# Designing a minibinder for an ArsR-type protein from Rhizobium

The target is a Rhizobium protein containing an ArsR-type helix-turn-helix domain. Its site is a mostly helical surface of basic and polar side chains, and the binder is an 85-residue helical miniprotein. All structures and binding outcomes here are computed, not measured.

Target sequence: MIDNRNTARQSALLTAICNESRLKILSVLLDDEVTAGNLATVVGLSQSATSQRLAKVRHLKLVTVRREAQTLWYSTDNIAVIKILTLLEELGREGVCCR

Starting binder: QSRRQRRRRIKRRIKRVLRLMLIEMKKLGASDSLLEMVELAINHDDTDAENYQDIGESAGELAEEKGSSTLLRLMNQHMALVAQL

The site comprises target N19, in a loop, and target S21, R22, S48, A49, S51, Q52, R53, A55, K56, R58 and H59, in helices. The binder meets it with helices 2 and 3, the central loop between them, and the loop before helix 2.

Below, residues belong to the binder unless marked as the target's. Each variant is made from, and compared with, the best design so far, called the working design.

## Helix 2 and the start of helix 3

Q: Is S33→D predicted to make this a better binder?

A: Yes, it is. On helix 2, S33 rests against target R58 and H59 and hydrogen-bonds to the histidine's backbone. Aspartate stays against both but trades that bond for a salt bridge with target R58. The new charge pair probably outweighs the losses elsewhere: E36 no longer touches target A55, and E57 loses its salt bridge to target R22. D33 enters the working design.

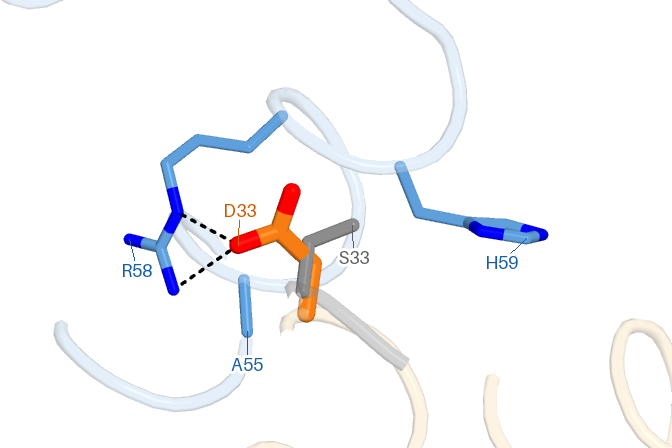
S33→D beside target A55, R58 and H59, with the old side chain gray, the new one orange and target residues blue. Here and below, any dashes link polar atoms that lie close in one sampled model; some don't hold up in repeat predictions, and the text doesn't count them.

Q: Is Q5→R/D33→S expected to make this a weaker binder?

A: Yes, weaker. Position 5, on helix 1, has no lasting contact with the target as either residue. Restoring serine at 33 removes the salt bridge to target R58, although E36 and E57 regain their earlier contacts. Given the previous variant, the reversal is the likely cause. The working design keeps D33.

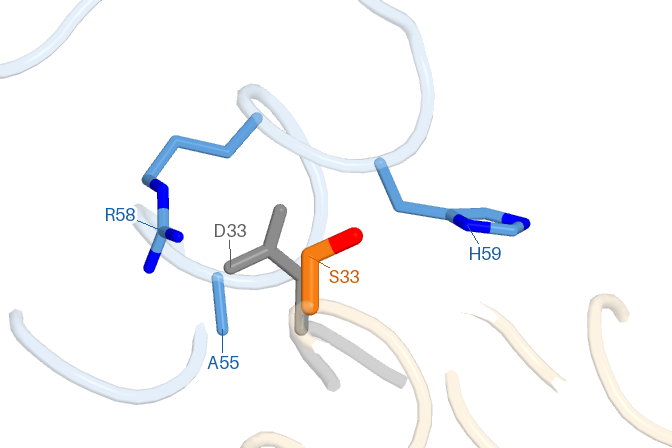
D33→S with target A55, R58 and H59.

Q: Which is predicted to bind more tightly, the E50→G variant or the working design?

A: The working design, which is retained. E50, early in helix 3, hydrogen-bonds to target N19 and S21, and lies along target R53 in a salt bridge. Glycine only grazes that arginine, and M37 also loses contact with target A55. Removing the glutamate's polar network plausibly explains the decline, and glycine may loosen the helix too.

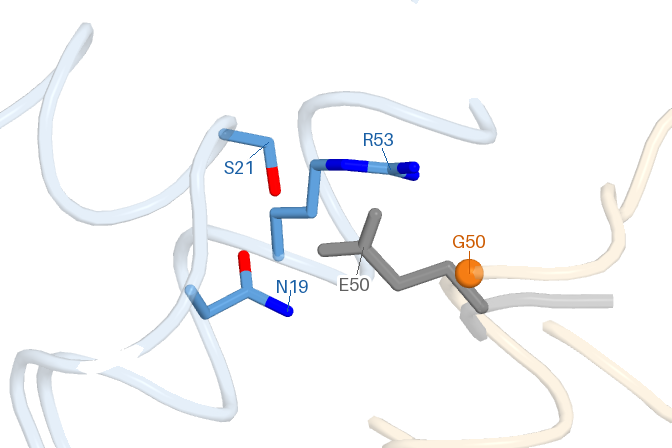
E50→G with target N19, S21 and R53.

## The central loop and its flanking helices

Q: How does D33→N/D46→N compare with the working design in predicted affinity?

A: It falls far short and is dropped. D33 pairs with target R58, while D46, in the central loop, hydrogen-bonds to target S46 and S48. Asparagine has nearly the same shape without the charge, so reduced attraction to a basic site is a reasonable guess. The variant cannot be placed reliably on the target, however, and neither change can be blamed alone.

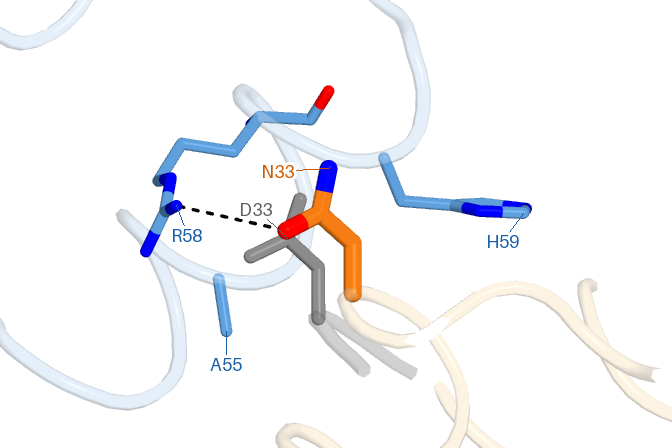
D33→N with target A55, R58 and H59.

Q: Rate D33→M/D46→S/N51→L for predicted binding: helps, hurts or neutral?

A: It hurts badly, and none of it is kept. The same acids disappear, along with N51 of helix 3, which touches target Q52 and hydrogen-bonds to target R53. Methionine cannot form a salt bridge, and leucine's side chain cannot hydrogen-bond. No trustworthy bound arrangement emerges to show which loss matters most.

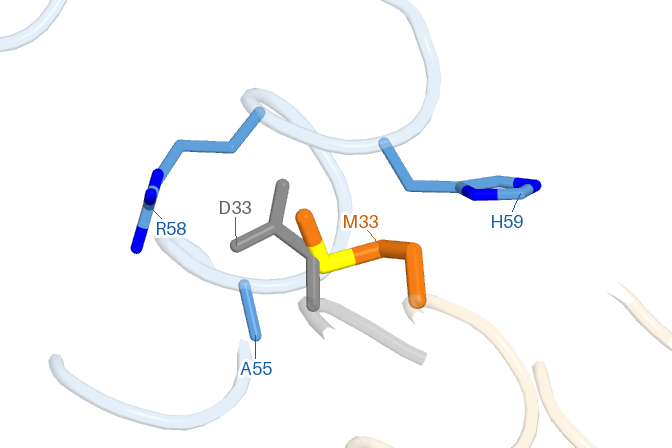
D33→M with target A55, R58 and H59.

Q: Does N51→K strengthen or weaken the modelled complex?

A: It weakens it greatly, so the working design stands. The asparagine beside target Q52 and R53 becomes a longer, positively charged residue. Its new contacts are uncertain, but crowding and repulsion from target R53 are plausible causes.

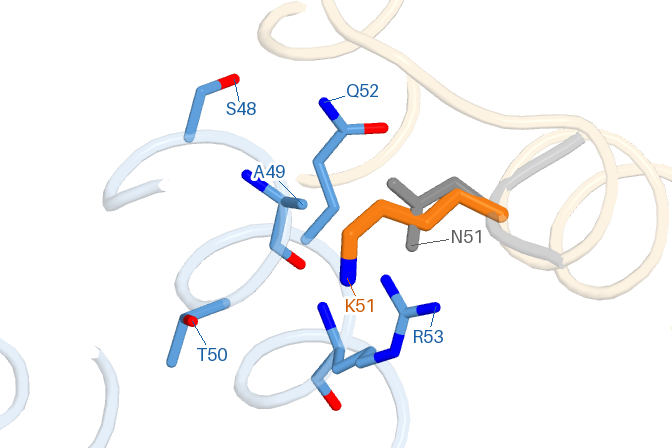
N51→K laid onto the earlier design's pose, with target S48, A49, T50, Q52 and R53.

Q: Is N51→A/S69→R predicted to make this a better binder?

A: Yes, it is. Alanine still sits against target Q52 but gives up the hydrogen bond to target R53. Position 69, on helix 4, makes no stable target contact before or after. Elsewhere, E36 regains target A55 and M37 gains a backbone hydrogen bond with target Q52. The central loop loosens: H44 eases away from target S48, and the hydrogen bonds from D46 to target S46 and from T47 to target Q52 disappear.

A small residue at 51 may let helix 2 settle more closely, although a contribution from R69 cannot be excluded. Both changes are carried forward.

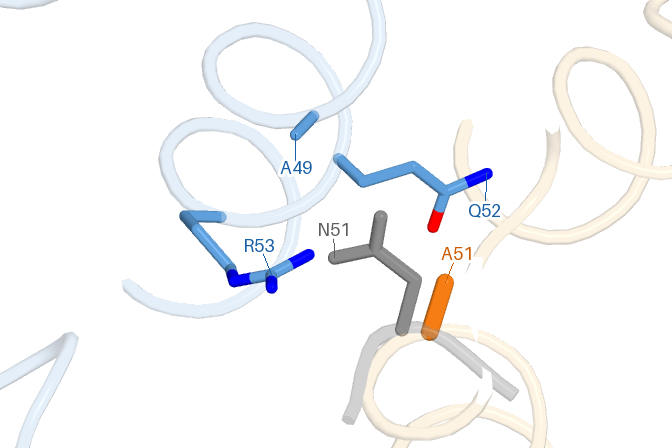
N51→A with target A49, Q52 and R53.

Q: Is E50→Y expected to make this a weaker binder?

A: Yes, much weaker. Tyrosine merely brushes target N19, E20 and R53, replacing neither the glutamate's hydrogen bonds nor its salt bridge. M37 loses its backbone bond, and although H44, D46 and E57 recover earlier contacts, these do not compensate. As with glycine, the missing carboxylate seems to matter. E50 stays.

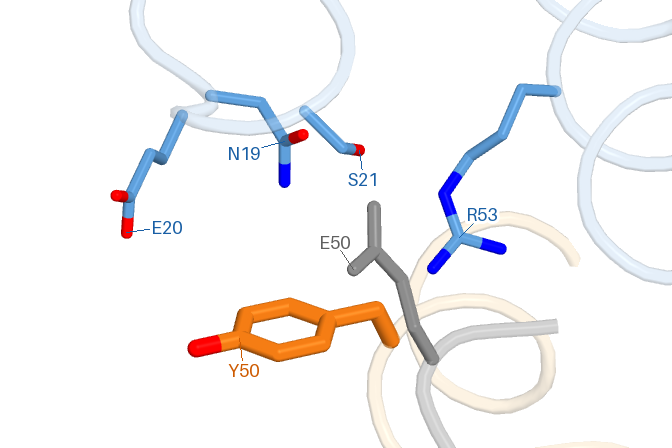
E50→Y with target N19, E20, S21 and R53.

## Across the face of helices 2 and 3

Q: Which is predicted to bind more tightly, E36→A/D46→T/E57→Y or the working design?

A: The working design, by a wide margin, so it remains. In it, E36 forms a salt bridge with target R58, D46 hydrogen-bonds to target S48, and E57 pairs with target K56. The variant has no dependable docking position. Stripping acids from across the face probably spoils the charge match, though the changes cannot be weighed separately.

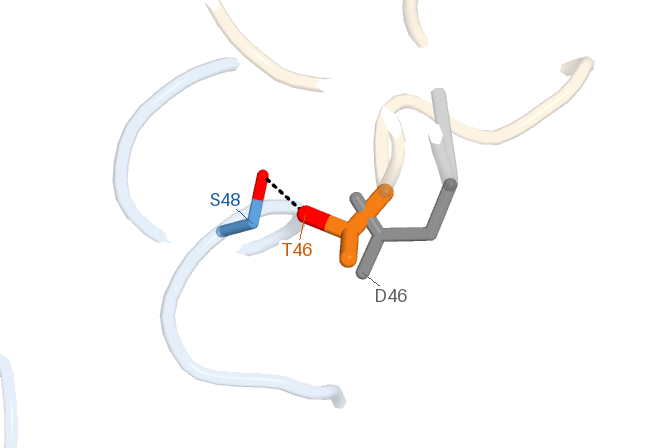
D46→T with target S48.

Q: How does D33→S/M37→Y compare with the working design in computed affinity?

A: It falls far below it and is discarded. Serine again removes an acid that pairs with target R58. M37 nestles against target A55 and K56, where a rigid aromatic ring may fit less easily than flexible methionine. That remains conjecture, because the bound geometry is unresolved and Y37 is not tested alone.

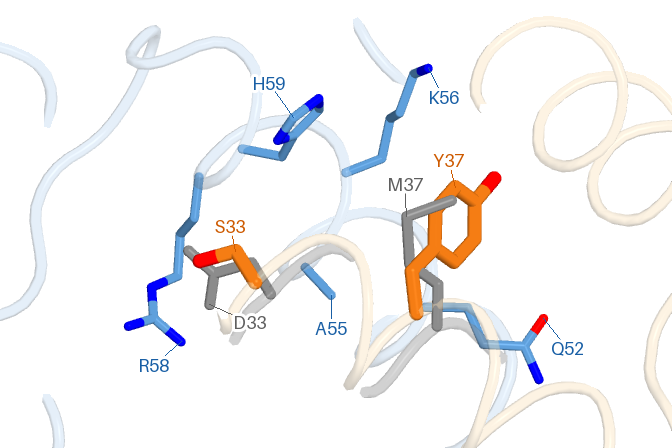
M37→Y and D33→S with target Q52, A55, K56, R58 and H59.

Q: Rate D48→H/E50→R for modelled binding: helps, hurts or neutral?

A: It hurts severely, and both acids are retained. D48, in the central loop, and E50 both form salt bridges with target R53. The variant offers that arginine a mostly neutral histidine and another arginine. Attraction probably turns to repulsion, though the predicted complex is too uncertain to show it.

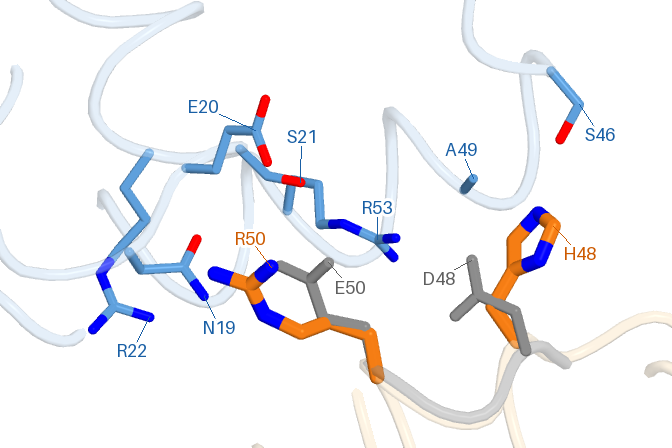
E50→R and D48→H laid onto the earlier design's pose, with target residues including N19, S21, R22 and R53.

Q: Does L34→I/E50→D strengthen or weaken the predicted complex?

A: It weakens it sharply, and neither change is kept. Isoleucine touches target H59 as leucine does. Aspartate preserves the salt bridge to target R53 but loses the hydrogen bonds to target N19 and S21. Helix 2 also shifts its contacts: E36 and M37 leave target A55, and M37 exchanges its backbone bond with target Q52 for simple packing. H44 and D46 regain earlier contacts.

This suggests that position 50 needs glutamate's reach as well as its charge, although the β-branched isoleucine could also disturb helix 2.

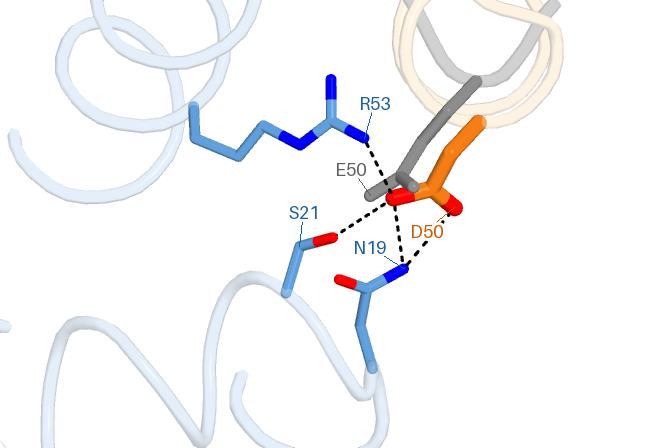
E50→D with target N19, S21 and R53.

Q: Is L40→Q/D46→L/E57→V predicted to make this a better binder?

A: No, a far worse one, and it is set aside. L40, which lies against target S51 and Q52, turns polar. Meanwhile, the acids facing target S48 and K56 become hydrocarbons unable to make the same bonds. Any of these could contribute, and there is no credible binding orientation to help distinguish them.

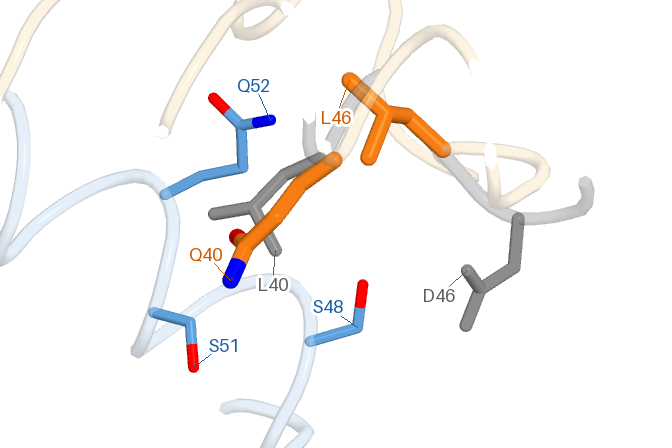
L40→Q and D46→L laid onto the earlier design's pose, with target S48, S51 and Q52.

Q: Is L34→F/D54→E expected to make this a weaker binder?

A: Yes, far weaker, so the working design is unchanged. L34 contacts target H59, while D54 forms a salt bridge with target R22 and rests against target K56. Both replacements keep the general chemistry but add size. Space may be tight at either position, but the variant's placement is too doubtful to tell.

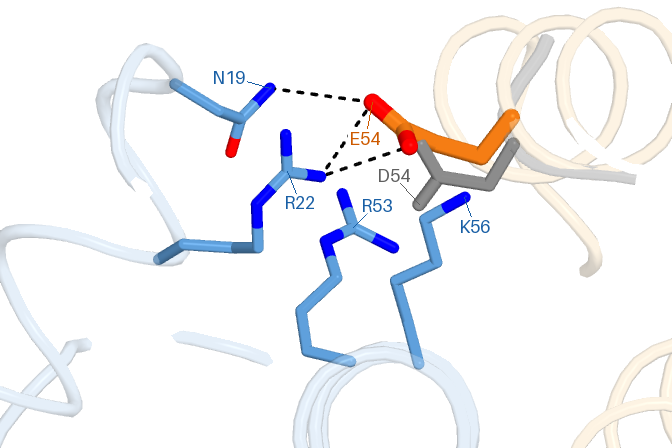
D54→E with target N19, R22, R53 and K56.

Q: Which is computed to bind more tightly, S31→D/H44→R/E57→P or the working design?

A: The working design, by a long way, and it carries on. S31 hydrogen-bonds to target H59, H44 only skims target S48, and E57 pairs with target K56. Proline removes that acid and may distort helix 3, while arginine brings positive charge toward a basic surface. These are chemical inferences, since the variant's own contacts cannot be established.

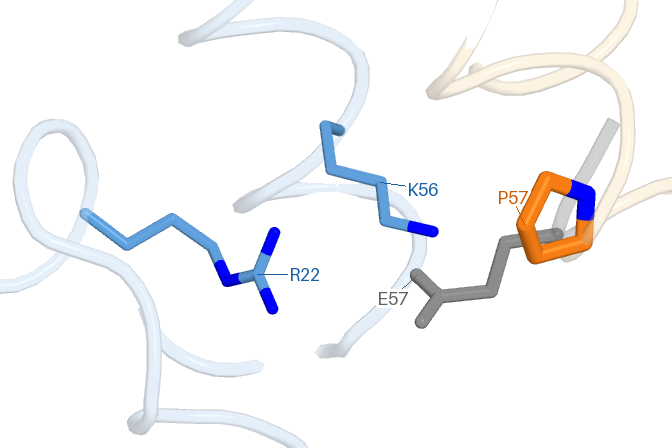
E57→P laid onto the earlier design's pose, with target R22 and K56.

## The supporting helices and the central loop

Q: How does R16→K/M25→L/G56→A compare with the working design in predicted affinity?

A: It outperforms it, and all three changes are adopted. Positions 16 and 25 lie on helix 1 and position 56 on helix 3. None engages the target consistently before or after, so contacts do not explain the gain. Alanine favors helices more than glycine does, and leucine might improve internal packing, but no single change can be credited.

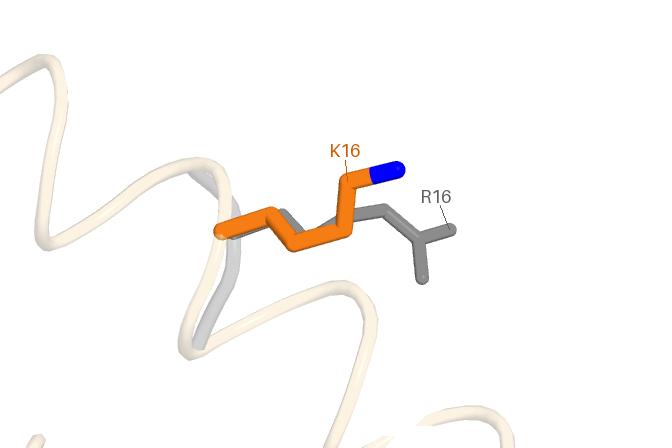
R16→K, with no target residue near enough to be drawn.

Q: Rate H44→T/D48→Y for predicted binding: helps, hurts or neutral?

A: It hurts greatly and is not kept. Threonine makes only glancing contact with target S48 and Q52. Tyrosine leans on target A49 and R53, but the aspartate's salt bridge is gone. M37 reaches target H59 and T47 hydrogen-bonds to target Q52, while M37 loses its backbone bond and E50 no longer packs along target R53. Packing seems a poor substitute for the charge pair at 48, though T44 may share the responsibility.

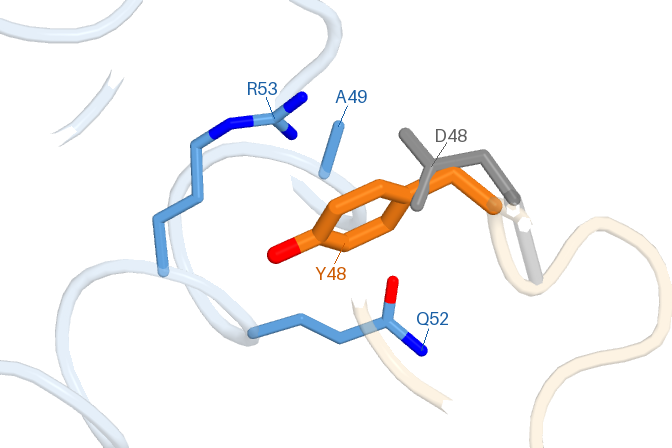
D48→Y with target A49, Q52 and R53.

## The whole interface

The best design is R16→K/M25→L/S33→D/N51→A/G56→A/S69→R relative to the start. It is predicted to bind far better than the starting binder, and its interface is modelled with confidence.

Final binder: QSRRQRRRRIKRRIKKVLRLMLIELKKLGASDDLLEMVELAINHDDTDAEAYQDIAESAGELAEEKGSRTLLRLMNQHMALVAQL

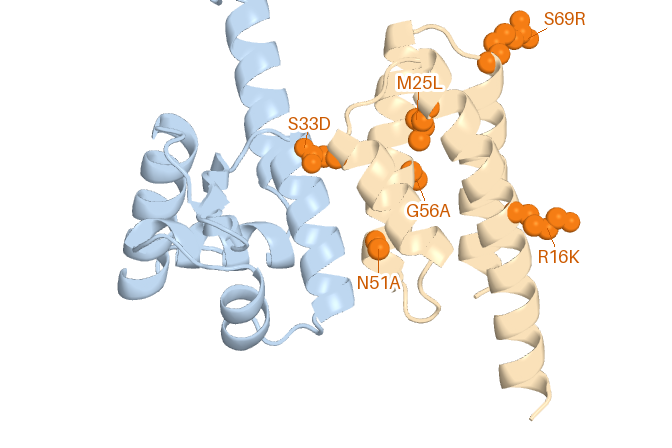
The final complex, with the target pale blue, the binder pale orange and side chains that differ from the start as orange spheres.

The predictions favor an acidic face matched to the target's basic residues: D33 and E36 for target R58, D48 and E50 for target R53, D54 for target R22, and E57 for target K56. Single changes give the clearest support at 33, where aspartate beats serine, and at 50, where glutamate also reaches target N19 and S21. Evidence for the other acids comes from combined changes.

Alongside these charges, the favored design places nonpolar L34 against target H59, M37 against target A55 and K56, L40 against target S51 and Q52, and a small A51 against target Q52. S31, D46 and S58 supply hydrogen bonds to target H59, S48 and K56, respectively.

The predictions argue against removing interface acids, replacing E50, or putting positive side chains beside target R53. More tentatively, they disfavor aromatic rings at 34, 37 and 48, a longer acid at 54, and proline in helix 3.